The binder, a nanobody, covers a surface of a bacterial tRNA 5-carboxymethoxyuridine methyltransferase formed by the enzyme's N-terminal segment, the helices that follow it, and neighbouring loops and strands.

Target sequence: MTPVSGTQGYGENAAALADQYESIAFADVHRDVAHLIPAAPSRIADIGAGSGRDAAALARMGHAVVAVEPTPELRQEGQRRHALPNLEWVDDALPDLALLRRQGRAFDVIMLTAVWMHLDANERRQGMQALAALLAPQGQILMSLRHGPVPPGRRMFDVPAQETIALAADHGLSSHHLSEREDMLDRADVSWSFLGLRRG

Starting nanobody: EVQLLESGGGLVQPGGSLRLSCAASGRTSSILIMAWFRQAPGKERELVSEIWNTGSIYYADSVKGRFTISRDNSKNTLYLQMNSLKPEDTAVYYCNAMYIYQYDWVDYWGQGTLVTVSS

Predicted starting complex, target first:
Amino acid sequence: MTPVSGTQGYGENAAALADQYESIAFADVHRDVAHLIPAAPSRIADIGAGSGRDAAALARMGHAVVAVEPTPELRQEGQRRHALPNLEWVDDALPDLALLRRQGRAFDVIMLTAVWMHLDANERRQGMQALAALLAPQGQILMSLRHGPVPPGRRMFDVPAQETIALAADHGLSSHHLSEREDMLDRADVSWSFLGLRRG
Amino acid sequence: EVQLLESGGGLVQPGGSLRLSCAASGRTSSILIMAWFRQAPGKERELVSEIWNTGSIYYADSVKGRFTISRDNSKNTLYLQMNSLKPEDTAVYYCNAMYIYQYDWVDYWGQGTLVTVSS
């Protein structure tokens, strides 16, 4: 099995990775869905939190945030960078989210930023089931998706937003937001979708 | 923007050596990783070796002990010293540069340089 570039040496390079993740502000990354995030303190999960850029921003807004990151070195770097009492770190991952589910957790917002397109079709089916189980009755899932040619040497899939909407419908979820944005580096064959899903 | 230009490929006998170079230009200060990939006929492109801006280095098992990656920051140049070459090392070798922007990794690729190992 040939390793994928950019996945080797995370432990040795967690600080360098965190610097890059933190180089773009939460507000710029999520401007297309910022209006969907509740103003009132809410329970939020950030799945695939990395160094905690988004999770920390959400915690500073007053939310109770769970940063979900399976990589111990990234969690440690995030804990060092973002010492916030309302930010909790959990060693869990898609597609199963097994620890969160065993704990009986429920969230008003579940964030998936550039995570979903790294799951294959079976993993996406399992992941949607897990996400639906973690969603509070009035909760929503907010995700960003990269579209375009799959880079060589990376485990990534070009997942249409409509496929994800159809999959979510099997779990009683419907789309309440879909927008598209051109790539910020002006790559003509790359674009982004921002998708909001909720019950009913 | 980052441009990458490989050189140093060629025909060599088994057991021989070659040194590949990759000159990087453009906005190189944000690069986290530079890497060599290779693609043999009919096969998928595979990672050979990578070097992080921190100095951390990885080698694929198939080349460990035979290949050495290095970079010269003053020239923005990546090197791959390939020793004890085998016919199975025959491939087009690609230079790759990566950094994180927006949501995930951003890649730049060179055009590739052909390495042929045969008697």
């Amino acid at each position: 099995m040939t390793p994928v570039s950019g996945t080797q040496g995370y432990g040795e390079n967690a600080a360098a990775l965190a610097d890059q993740y933190e180089s773009i502000a939460f507000a710029d990354v999520h401007r297309d869905v910022a209006h969907l995030i509740p103003a009132a303190p809410s329970r939020i999960a950030d799945i695939g939190a990395g160094s905690g850029r988004d999770a920390a921003a959400l915690a500073r807004m007053g939310h109770a945030v769970v940063a979900v990151e399976p990589t111990p070195e990234l969690r440690q770097e995030g804990q060092r960078r973002h010492a916030l009492p309302n930010l909790e770190w959990v060693d869990d991952a898609l597609p199963d989210l097994a620890l969160l589910r065993r704990q009986g957790r429920a969230f008003d917002v579940i964030m998936l930023t550039a995570v979903w397109m790294h799951l294959d079709a079976n993993e996406r089916r399992q992941g949607m089931q897990a996400l639906a189980a973690l969603l509070a009755p009035q909760g929503q899932i907010l995700m960003s998706l990269r579209h375009g040619p799959v880079p060589p040497g990376r485990r990534m899939f070009d997942v249409p937003a409509q496929e994800t909407i159809a999959l979510a419908a099997d779990h009683g979820l419907s789309s309440h937001h879909l927008s598209e944005r051109e790539d910020m580096l002006d790559r003509a064959d790359v674009s982004w979708s921002f998708l909001g899903l909720r019950r009913g | 923007e980052v441009q990458l230009l490989e050189s140093g490929g060629g025909l060599v006998q088994p057991g021989g050596s070659l040194r590949l170079s990759c000159a990087a230009s453009g906005r190189t200060s944000s690069i986290l990783i530079m890497a060599w990939f290779r693609q043999a006929p009919g096969k998928e492109r595979e990672l050979v070796s990578e070097i992080w801006n921190t100095g951390s280095i990885y080698y694929a098992d198939s080349v460990k002990g035979r290949f050495t990656i290095s970079r010269d920051n003053s020239k923005n140049t990546l090197y791959l010293q390939m020793n004890s070459l085998k016919p199975e090392d025959t491939a087009v070798y690609y230079c790759n540069a990566m950094y994180i922007y927006q949501y995930d990794w951003v890649d730049y690729w060179g055009q590739g340089t052909l390495v042929t190992v045969s008697s």

Numbering is sequential along each chain and follows no antibody scheme. All structures and effects described here are computed, and none has been tested by experiment. Each variant is compared with its parent, the best design up to that point.

## Variant 1

Binder tyrosine 103, in CDR3, is changed to aspartate. The tyrosine packs against target Val29, Thr113, Trp192 and Phe194 and hydrogen-bonds to Arg181 and the Val29 backbone. The modeled complex suggests that the substitution tightens binding, and this variant becomes the parent.

Asp103 forms a salt bridge with target Arg53, while binder Asp104 trades a hydrogen bond to target His118 for a salt bridge with Arg146 and packing on Trp192. These charge pairs probably outweigh both the lost aromatic packing and the repulsion from nearby target Asp54.

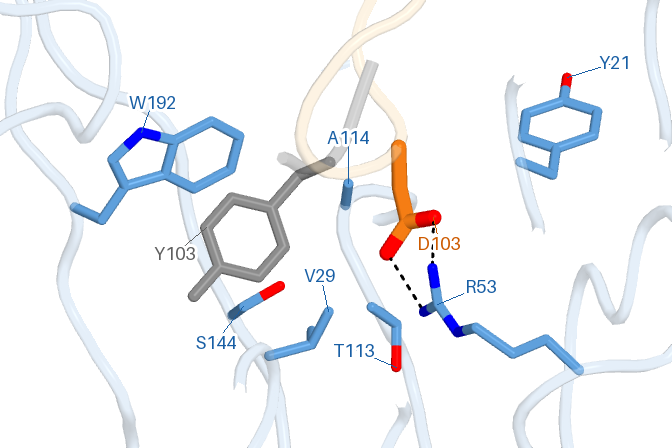
Tyrosine 103 (gray) to aspartate (orange), with target residues in blue, including Val29, Arg53 and Trp192. Only one of the repeated predictions is pictured each time, with dashes for its possible hydrogen bonds; some don't hold up in repeat predictions, and the text doesn't count them.

## Variant 2

Binder glutamine 102, a CDR3 residue resting on target Met184 and Trp192, becomes glutamate. The Glu102 form is predicted to grip the target about as tightly as the parent, which is retained.

The glutamate pairs with target Arg181, but it also approaches Asp183 and loses the Trp192 contact. Gain and cost may cancel.

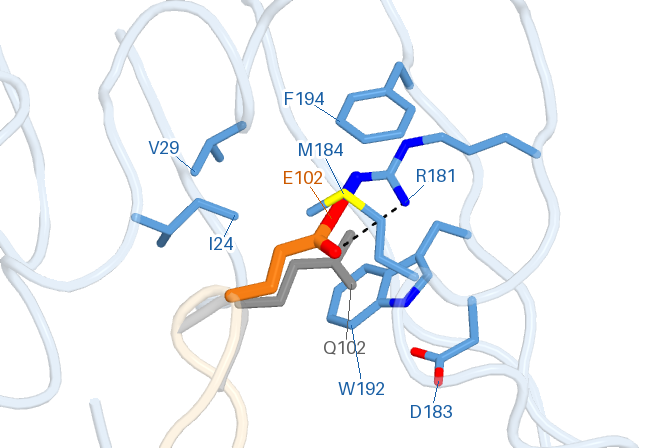
Glutamine 102 to glutamate, with target Arg181, Asp183, Met184 and Trp192.

## Variant 3

Binder aspartate 103, the partner of target Arg53, is changed to tryptophan. With this substitution, predicted affinity falls sharply, and the aspartate stays.

The indole packs against target Val29, His30, Arg53, Thr113, Ala114 and Trp192 and hydrogen-bonds to Asp54. Even this extensive contact apparently cannot replace the salt bridge, suggesting that the site values charge over bulk.

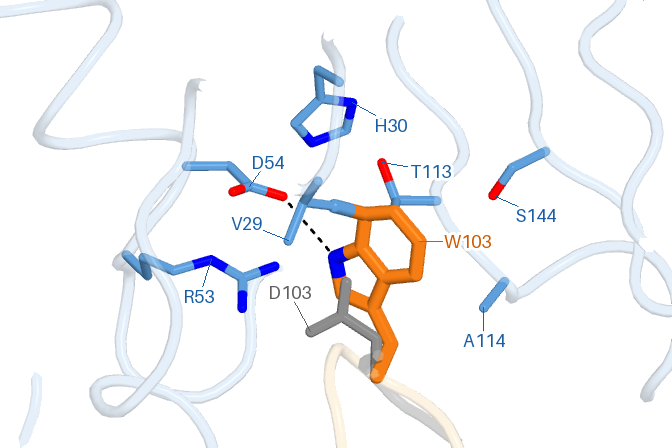
Aspartate 103 to tryptophan, with target Val29, His30, Arg53 and Asp54.

## Variant 4

Binder aspartate 107, in CDR3, forms a salt bridge with target Arg154 and is lengthened to glutamate. The substitution is expected to leave the complex about as strong as before, and it is not adopted.

Glu107 loses the salt bridge and only grazes target Pro151 and Pro152. The contacts do not explain why this costs so little.

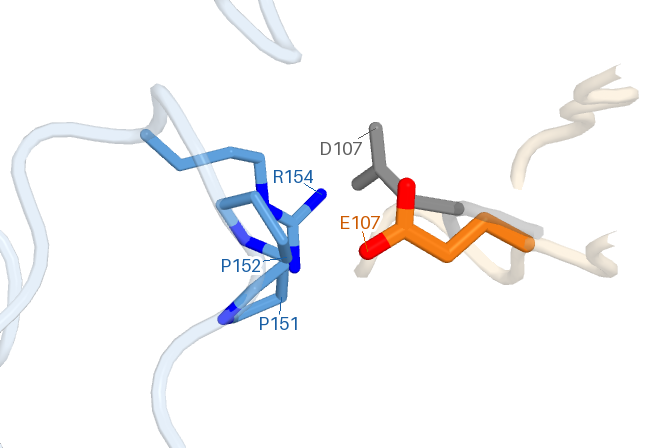
Aspartate 107 to glutamate, with target Pro151, Pro152 and Arg154.

## Variant 5

Binder tyrosine 58, a CDR2 residue that brushes target Pro3, becomes arginine. The model suggests no real change in binding, so the parent stands.

Arg58 makes only glancing contact with target Gln8; elsewhere, binder Asp104 gains packing on target Arg146. Position 58 seems too peripheral for this exchange to matter.

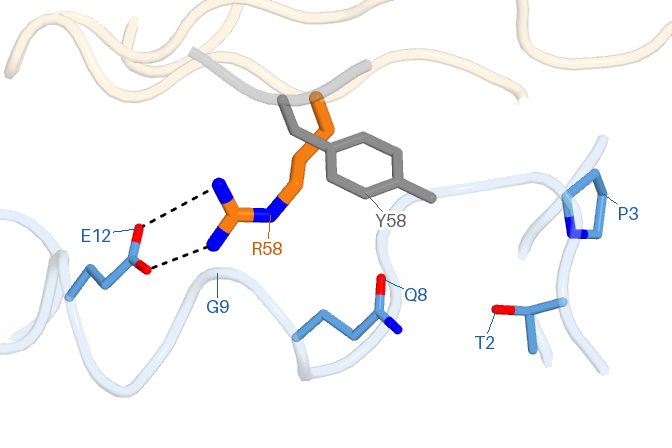
Tyrosine 58 to arginine, with target Pro3, Gln8 and Glu12.

## Variant 6

Binder leucine 32, in CDR1, lies against Ala16 and Gln20 of a target helix and is changed to phenylalanine. The Phe32 form is predicted to hold the target less tightly and is set aside.

The ring additionally reaches target Leu17, but the backbones of binder Ser30 and Ile100 lose their hydrogen bonds to target Gln20. The larger side chain may disturb how both loops sit on the helix.

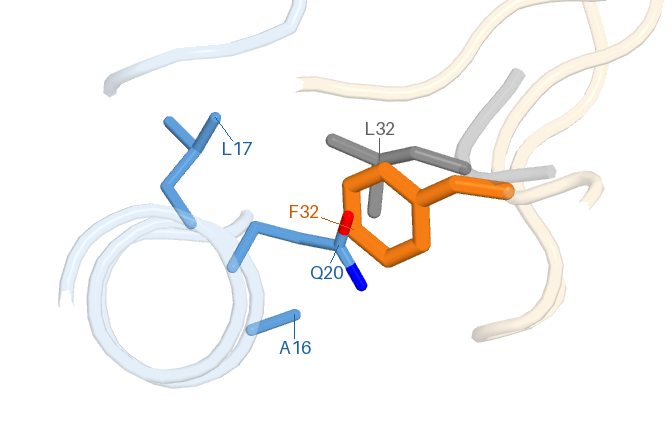
Leucine 32 to phenylalanine, with target Ala16, Leu17 and Gln20.

## Variant 7

Two CDR3 substitutions are combined: tyrosine 99 to leucine and aspartate 103 to asparagine. In the parent, Tyr99 packs on target Leu185 and Asp103 pairs with target Arg53. With both changes, computed affinity drops, and neither is kept.

Leu99 merely skims target Gln20, while Asn103 hydrogen-bonds to Arg53 and packs on Thr113. Losing the charge is a plausible cause, although the two effects cannot be separated.

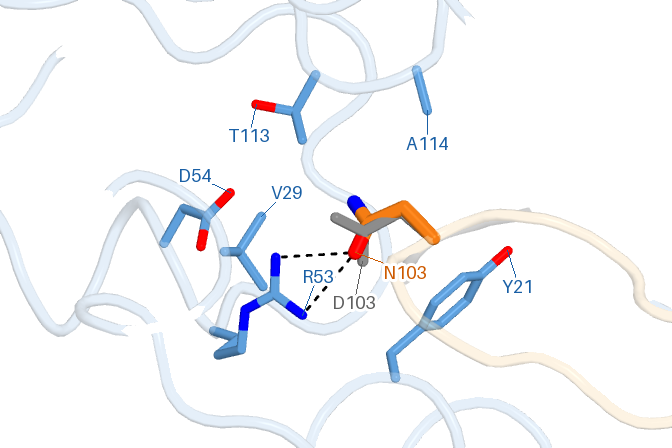
Aspartate 103 to asparagine, with target Arg53, Asp54 and Thr113.

## Variant 8

Binder leucine 32, on target Ala16 and Gln20, is changed to methionine. This is expected to weaken the complex, so the leucine remains.

Met32 keeps both contacts and adds target Leu17, which leaves the decline unexplained. Since phenylalanine also fares worse, leucine's compact, branched shape may suit this helix face best among the three.

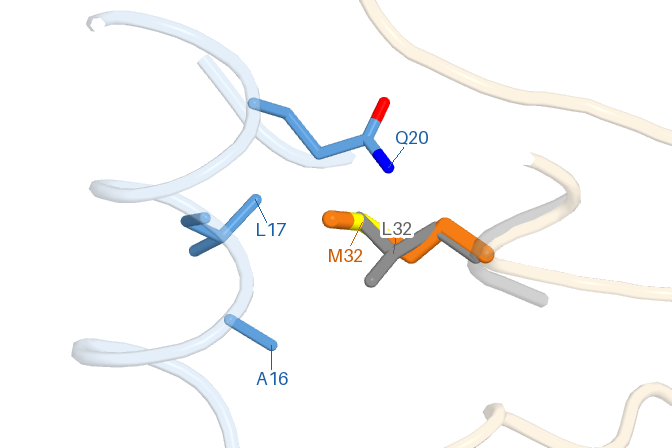
Leucine 32 to methionine, with target Ala16, Leu17 and Gln20.

## Variant 9

Binder tyrosine 101, in CDR3, covers target Ile24, Met184 and Leu185 and is replaced by glutamate. The modeled complex points to looser binding, and the parent is unchanged.

Only the Leu185 contact survives. A carboxylate is probably a poor match for this hydrophobic patch, where it finds no charged partner.

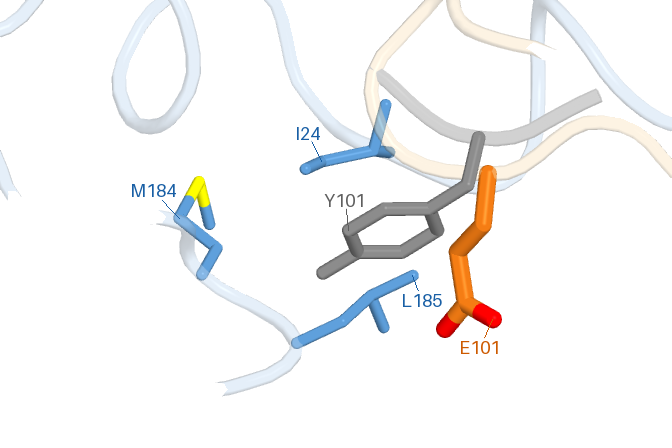
Tyrosine 101 to glutamate, with target Ile24, Met184 and Leu185.

## Variant 10

Binder leucine 32 is changed to glutamate and tyrosine 99 to threonine. The leucine contacts target Ala16 and Gln20, and the tyrosine contacts target Leu185. This form is predicted to grip the target far less tightly and is discarded.

The binder cannot be placed reliably, so no new contacts can be described. A charge against the helix may be costly, given the other results at position 32, but Thr99 could also contribute.

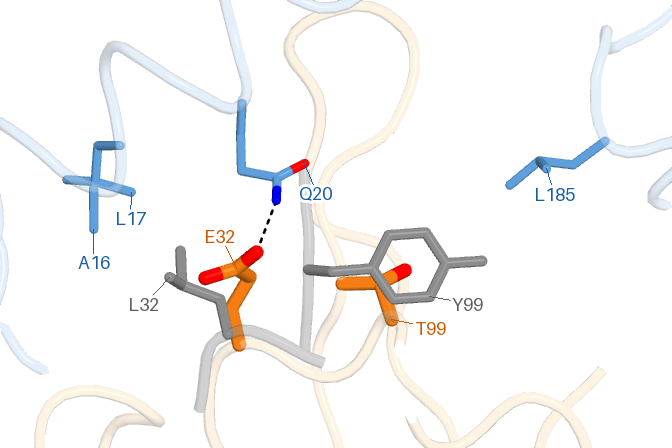
Leucine 32 to glutamate and tyrosine 99 to threonine, with target Ala16, Leu17, Gln20 and Leu185.

## Variant 11

Binder tyrosine 58, at the edge of target Pro3, becomes histidine, and tyrosine 101, on target Ile24, Met184 and Leu185, becomes valine. With this pair, predicted affinity falls, and both tyrosines are retained.

His58 hydrogen-bonds to target Glu12, and binder Trp105 gains contact with target Val4. Val101, like glutamate before it, touches only target Leu185. It may fill the patch poorly, though its effect is not isolated.

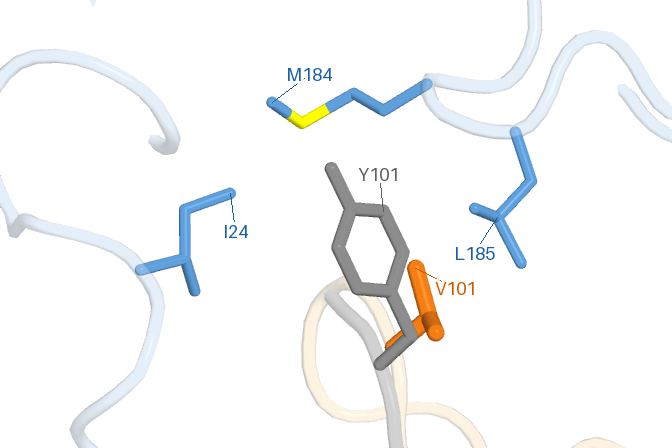
Tyrosine 101 to valine, with target Ile24, Met184 and Leu185.

## Variant 12

Binder methionine 98, in CDR3, has no stable target contact in the current parent and is changed to serine. The substitution is expected to strengthen the complex, and this variant becomes the parent.

Ser98 hydrogen-bonds to target Arg154. A small hydroxyl group likely suits the neighbourhood of this charged residue better than a long, nonpolar side chain.

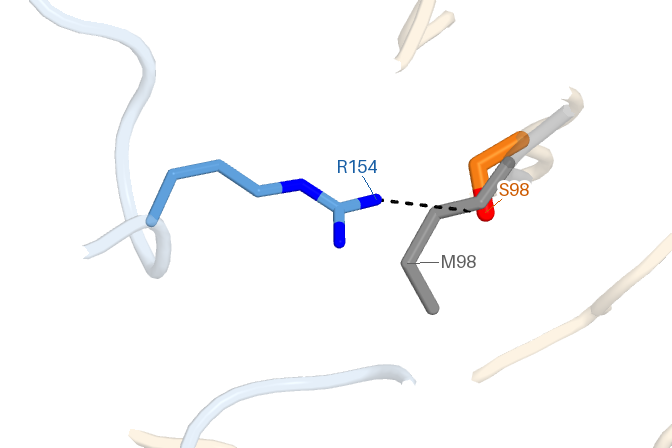
Methionine 98 to serine, with target Arg154.

## Variant 13

Binder tyrosine 101 is changed to phenylalanine and glutamine 102 to glutamate. The former packs on target Ile24, Met184 and Leu185, the latter on Met184 and Trp192. The model suggests essentially unaltered binding, and the pair is not carried forward.

Phe101 preserves the ring's contacts, so the tyrosine hydroxyl appears dispensable. Glu102 keeps its packing and again sits between attraction to target Arg181 and repulsion from Asp183.

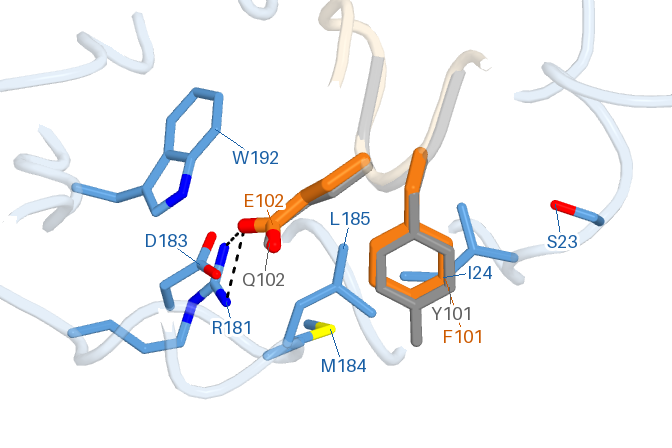
Tyrosine 101 to phenylalanine and glutamine 102 to glutamate, with target Ile24, Arg181, Asp183 and Met184.

## Variant 14

Binder tyrosine 99, on target Leu185, becomes arginine, and tyrosine 101, on target Ile24, Met184 and Leu185, becomes glycine. The doubly substituted form is predicted to grip the target more tightly and becomes the parent.

Arg99 only grazes target Gln20 and Leu185, and Gly101 only Ile24 and Leu185. Elsewhere, binder Leu32, Ile33 and Phe37 gain packing on target Leu17, Ser5 and Pro3, respectively. Binder Leu47 and Glu50 release target Ser5, and binder Trp52 leaves target Gly6. Direct contacts do not explain the gain; glycine may let CDR3 settle differently, but neither substitution can yet be credited alone.

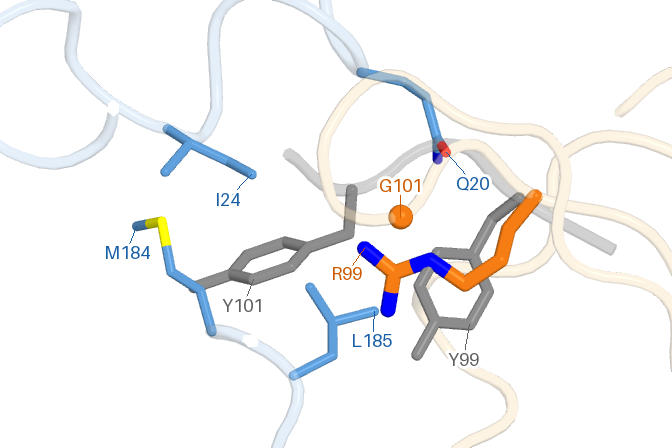
Tyrosine 99 to arginine and tyrosine 101 to glycine, with target Gln20, Ile24, Met184 and Leu185.

## Variant 15

Binder aspartate 107, paired with target Arg154, is changed to glutamate in the new parent. With this substitution, computed affinity decreases, and the aspartate is kept.

Glu107 maintains the salt bridge and packs on Arg154, so local contacts do not account for the decline. Farther away, binder Ile33, Phe37 and Glu46 lose target Ser5, Pro3 and Met1, while binder Glu50 and Trp52 regain target Ser5 and Gly6. The same substitution is neutral in variant 4, so its effect appears to depend on the surrounding sequence.

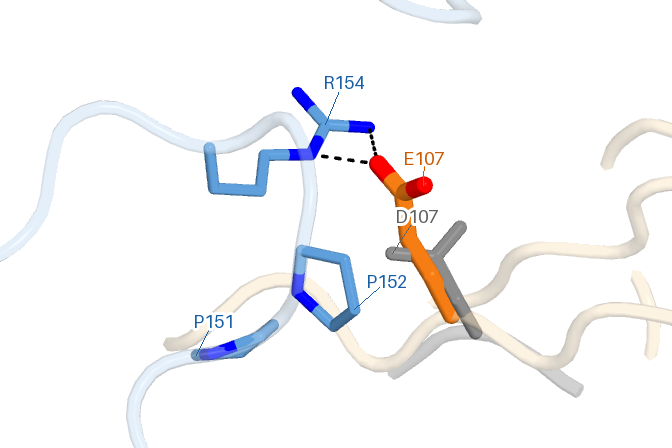
Aspartate 107 to glutamate, with target Pro151, Pro152 and Arg154.

## Variant 16

Binder aspartate 103, salt-bridged to target Arg53, becomes threonine. This is expected to weaken the complex and is not adopted.

Thr103 hydrogen-bonds to Arg53 and packs on target Thr113 and Ala114, and contacts along the target's N-terminal segment shift again. Every neutral residue tried here trails aspartate, which supports the inference that the negative charge matters.

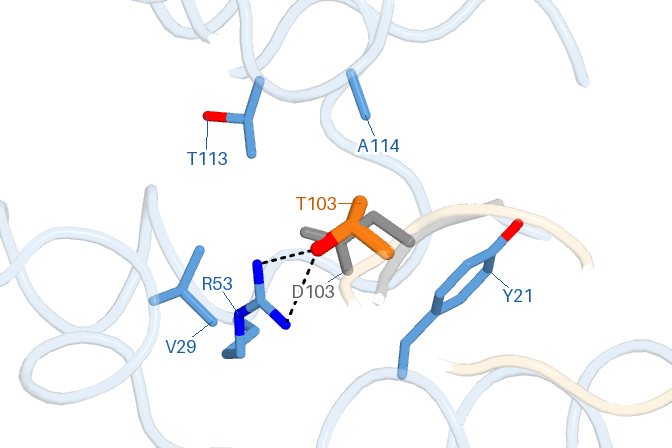
Aspartate 103 to threonine, with target Arg53, Thr113 and Ala114.

## Variant 17

Binder glycine 101, in light contact with target Ile24 and Leu185, is changed to isoleucine. The modeled complex suggests that binding loosens, so the glycine stays.

Ile101 packs on Leu185 alone, and the contacts that binder Leu32, Ile33 and Phe37 gained in variant 14 disappear. A branched side chain may restrict the loop without covering the patch as an aromatic ring does.

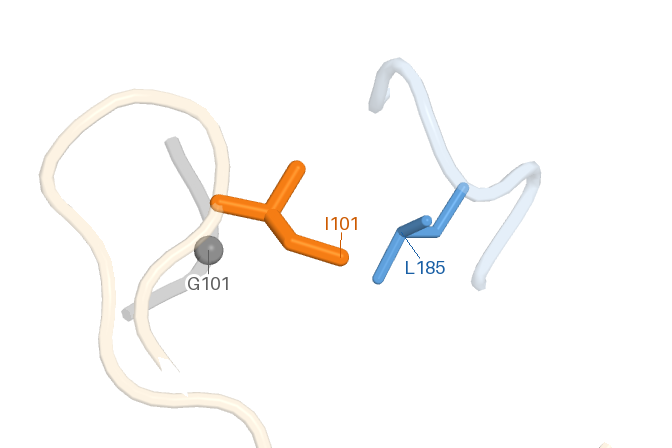
Glycine 101 to isoleucine, with target Leu185.

## Variant 18

Binder aspartate 104, in CDR3, forms salt bridges with target Arg146 and Arg187 and packs on Arg146 and Trp192; it is changed to serine. The Ser104 form is predicted to hold the target less firmly, and the parent is retained.

Serine only brushes target Arg187 and Trp192, and the N-terminal contacts rearrange once more. Removing the charge between two arginines is the likely cause.

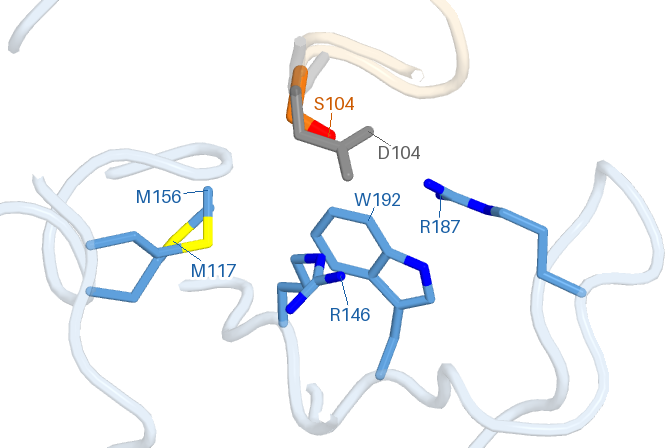
Aspartate 104 to serine, with target Arg146, Arg187 and Trp192.

## Final design and target preferences

The best design is variant 14, which carries methionine 98 to serine, tyrosine 99 to arginine, tyrosine 101 to glycine and tyrosine 103 to aspartate. It is predicted to bind far better than the starting nanobody, and its interface is modeled with confidence.

Final sequence: EVQLLESGGGLVQPGGSLRLSCAASGRTSSILIMAWFRQAPGKERELVSEIWNTGSIYYADSVKGRFTISRDNSKNTLYLQMNSLKPEDTAVYYCNASRIGQDDWVDYWGQGTLVTVSS

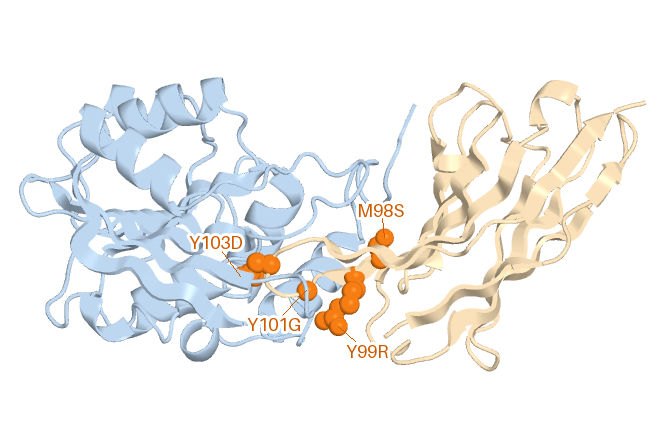
The whole final complex, with the target in pale blue, the binder in pale orange and side chains that differ from the start as orange spheres.

The predictions favor short acidic side chains in CDR3 facing the target's arginines: Asp103 for Arg53, Asp104 for Arg146 and Arg187, and Asp107 for Arg154. They also favor serine over methionine at binder position 98, although its hydrogen bond is not evident in the final model. Binder position 101 does best as glycine alongside Arg99; in the Tyr99 background, designs with an aromatic ring there fare best.

On the target's Ala16–Gln20 helix face, the predictions favor binder Leu32, with backbone hydrogen bonds from binder Ser30 and Ile100 to target Gln20. Binder Trp52 and Trp105 supply aromatic packing, and Thr54 and Ser56 hydrogen-bond to target Asn13, though none of these four is varied. Binder position 58 tolerates arginine, and position 102 glutamate, without predicted gain.

The predictions disfavor neutral residues at binder positions 103 and 104, especially tryptophan at 103, longer or bulkier replacements for Leu32, and acidic or branched side chains at 101.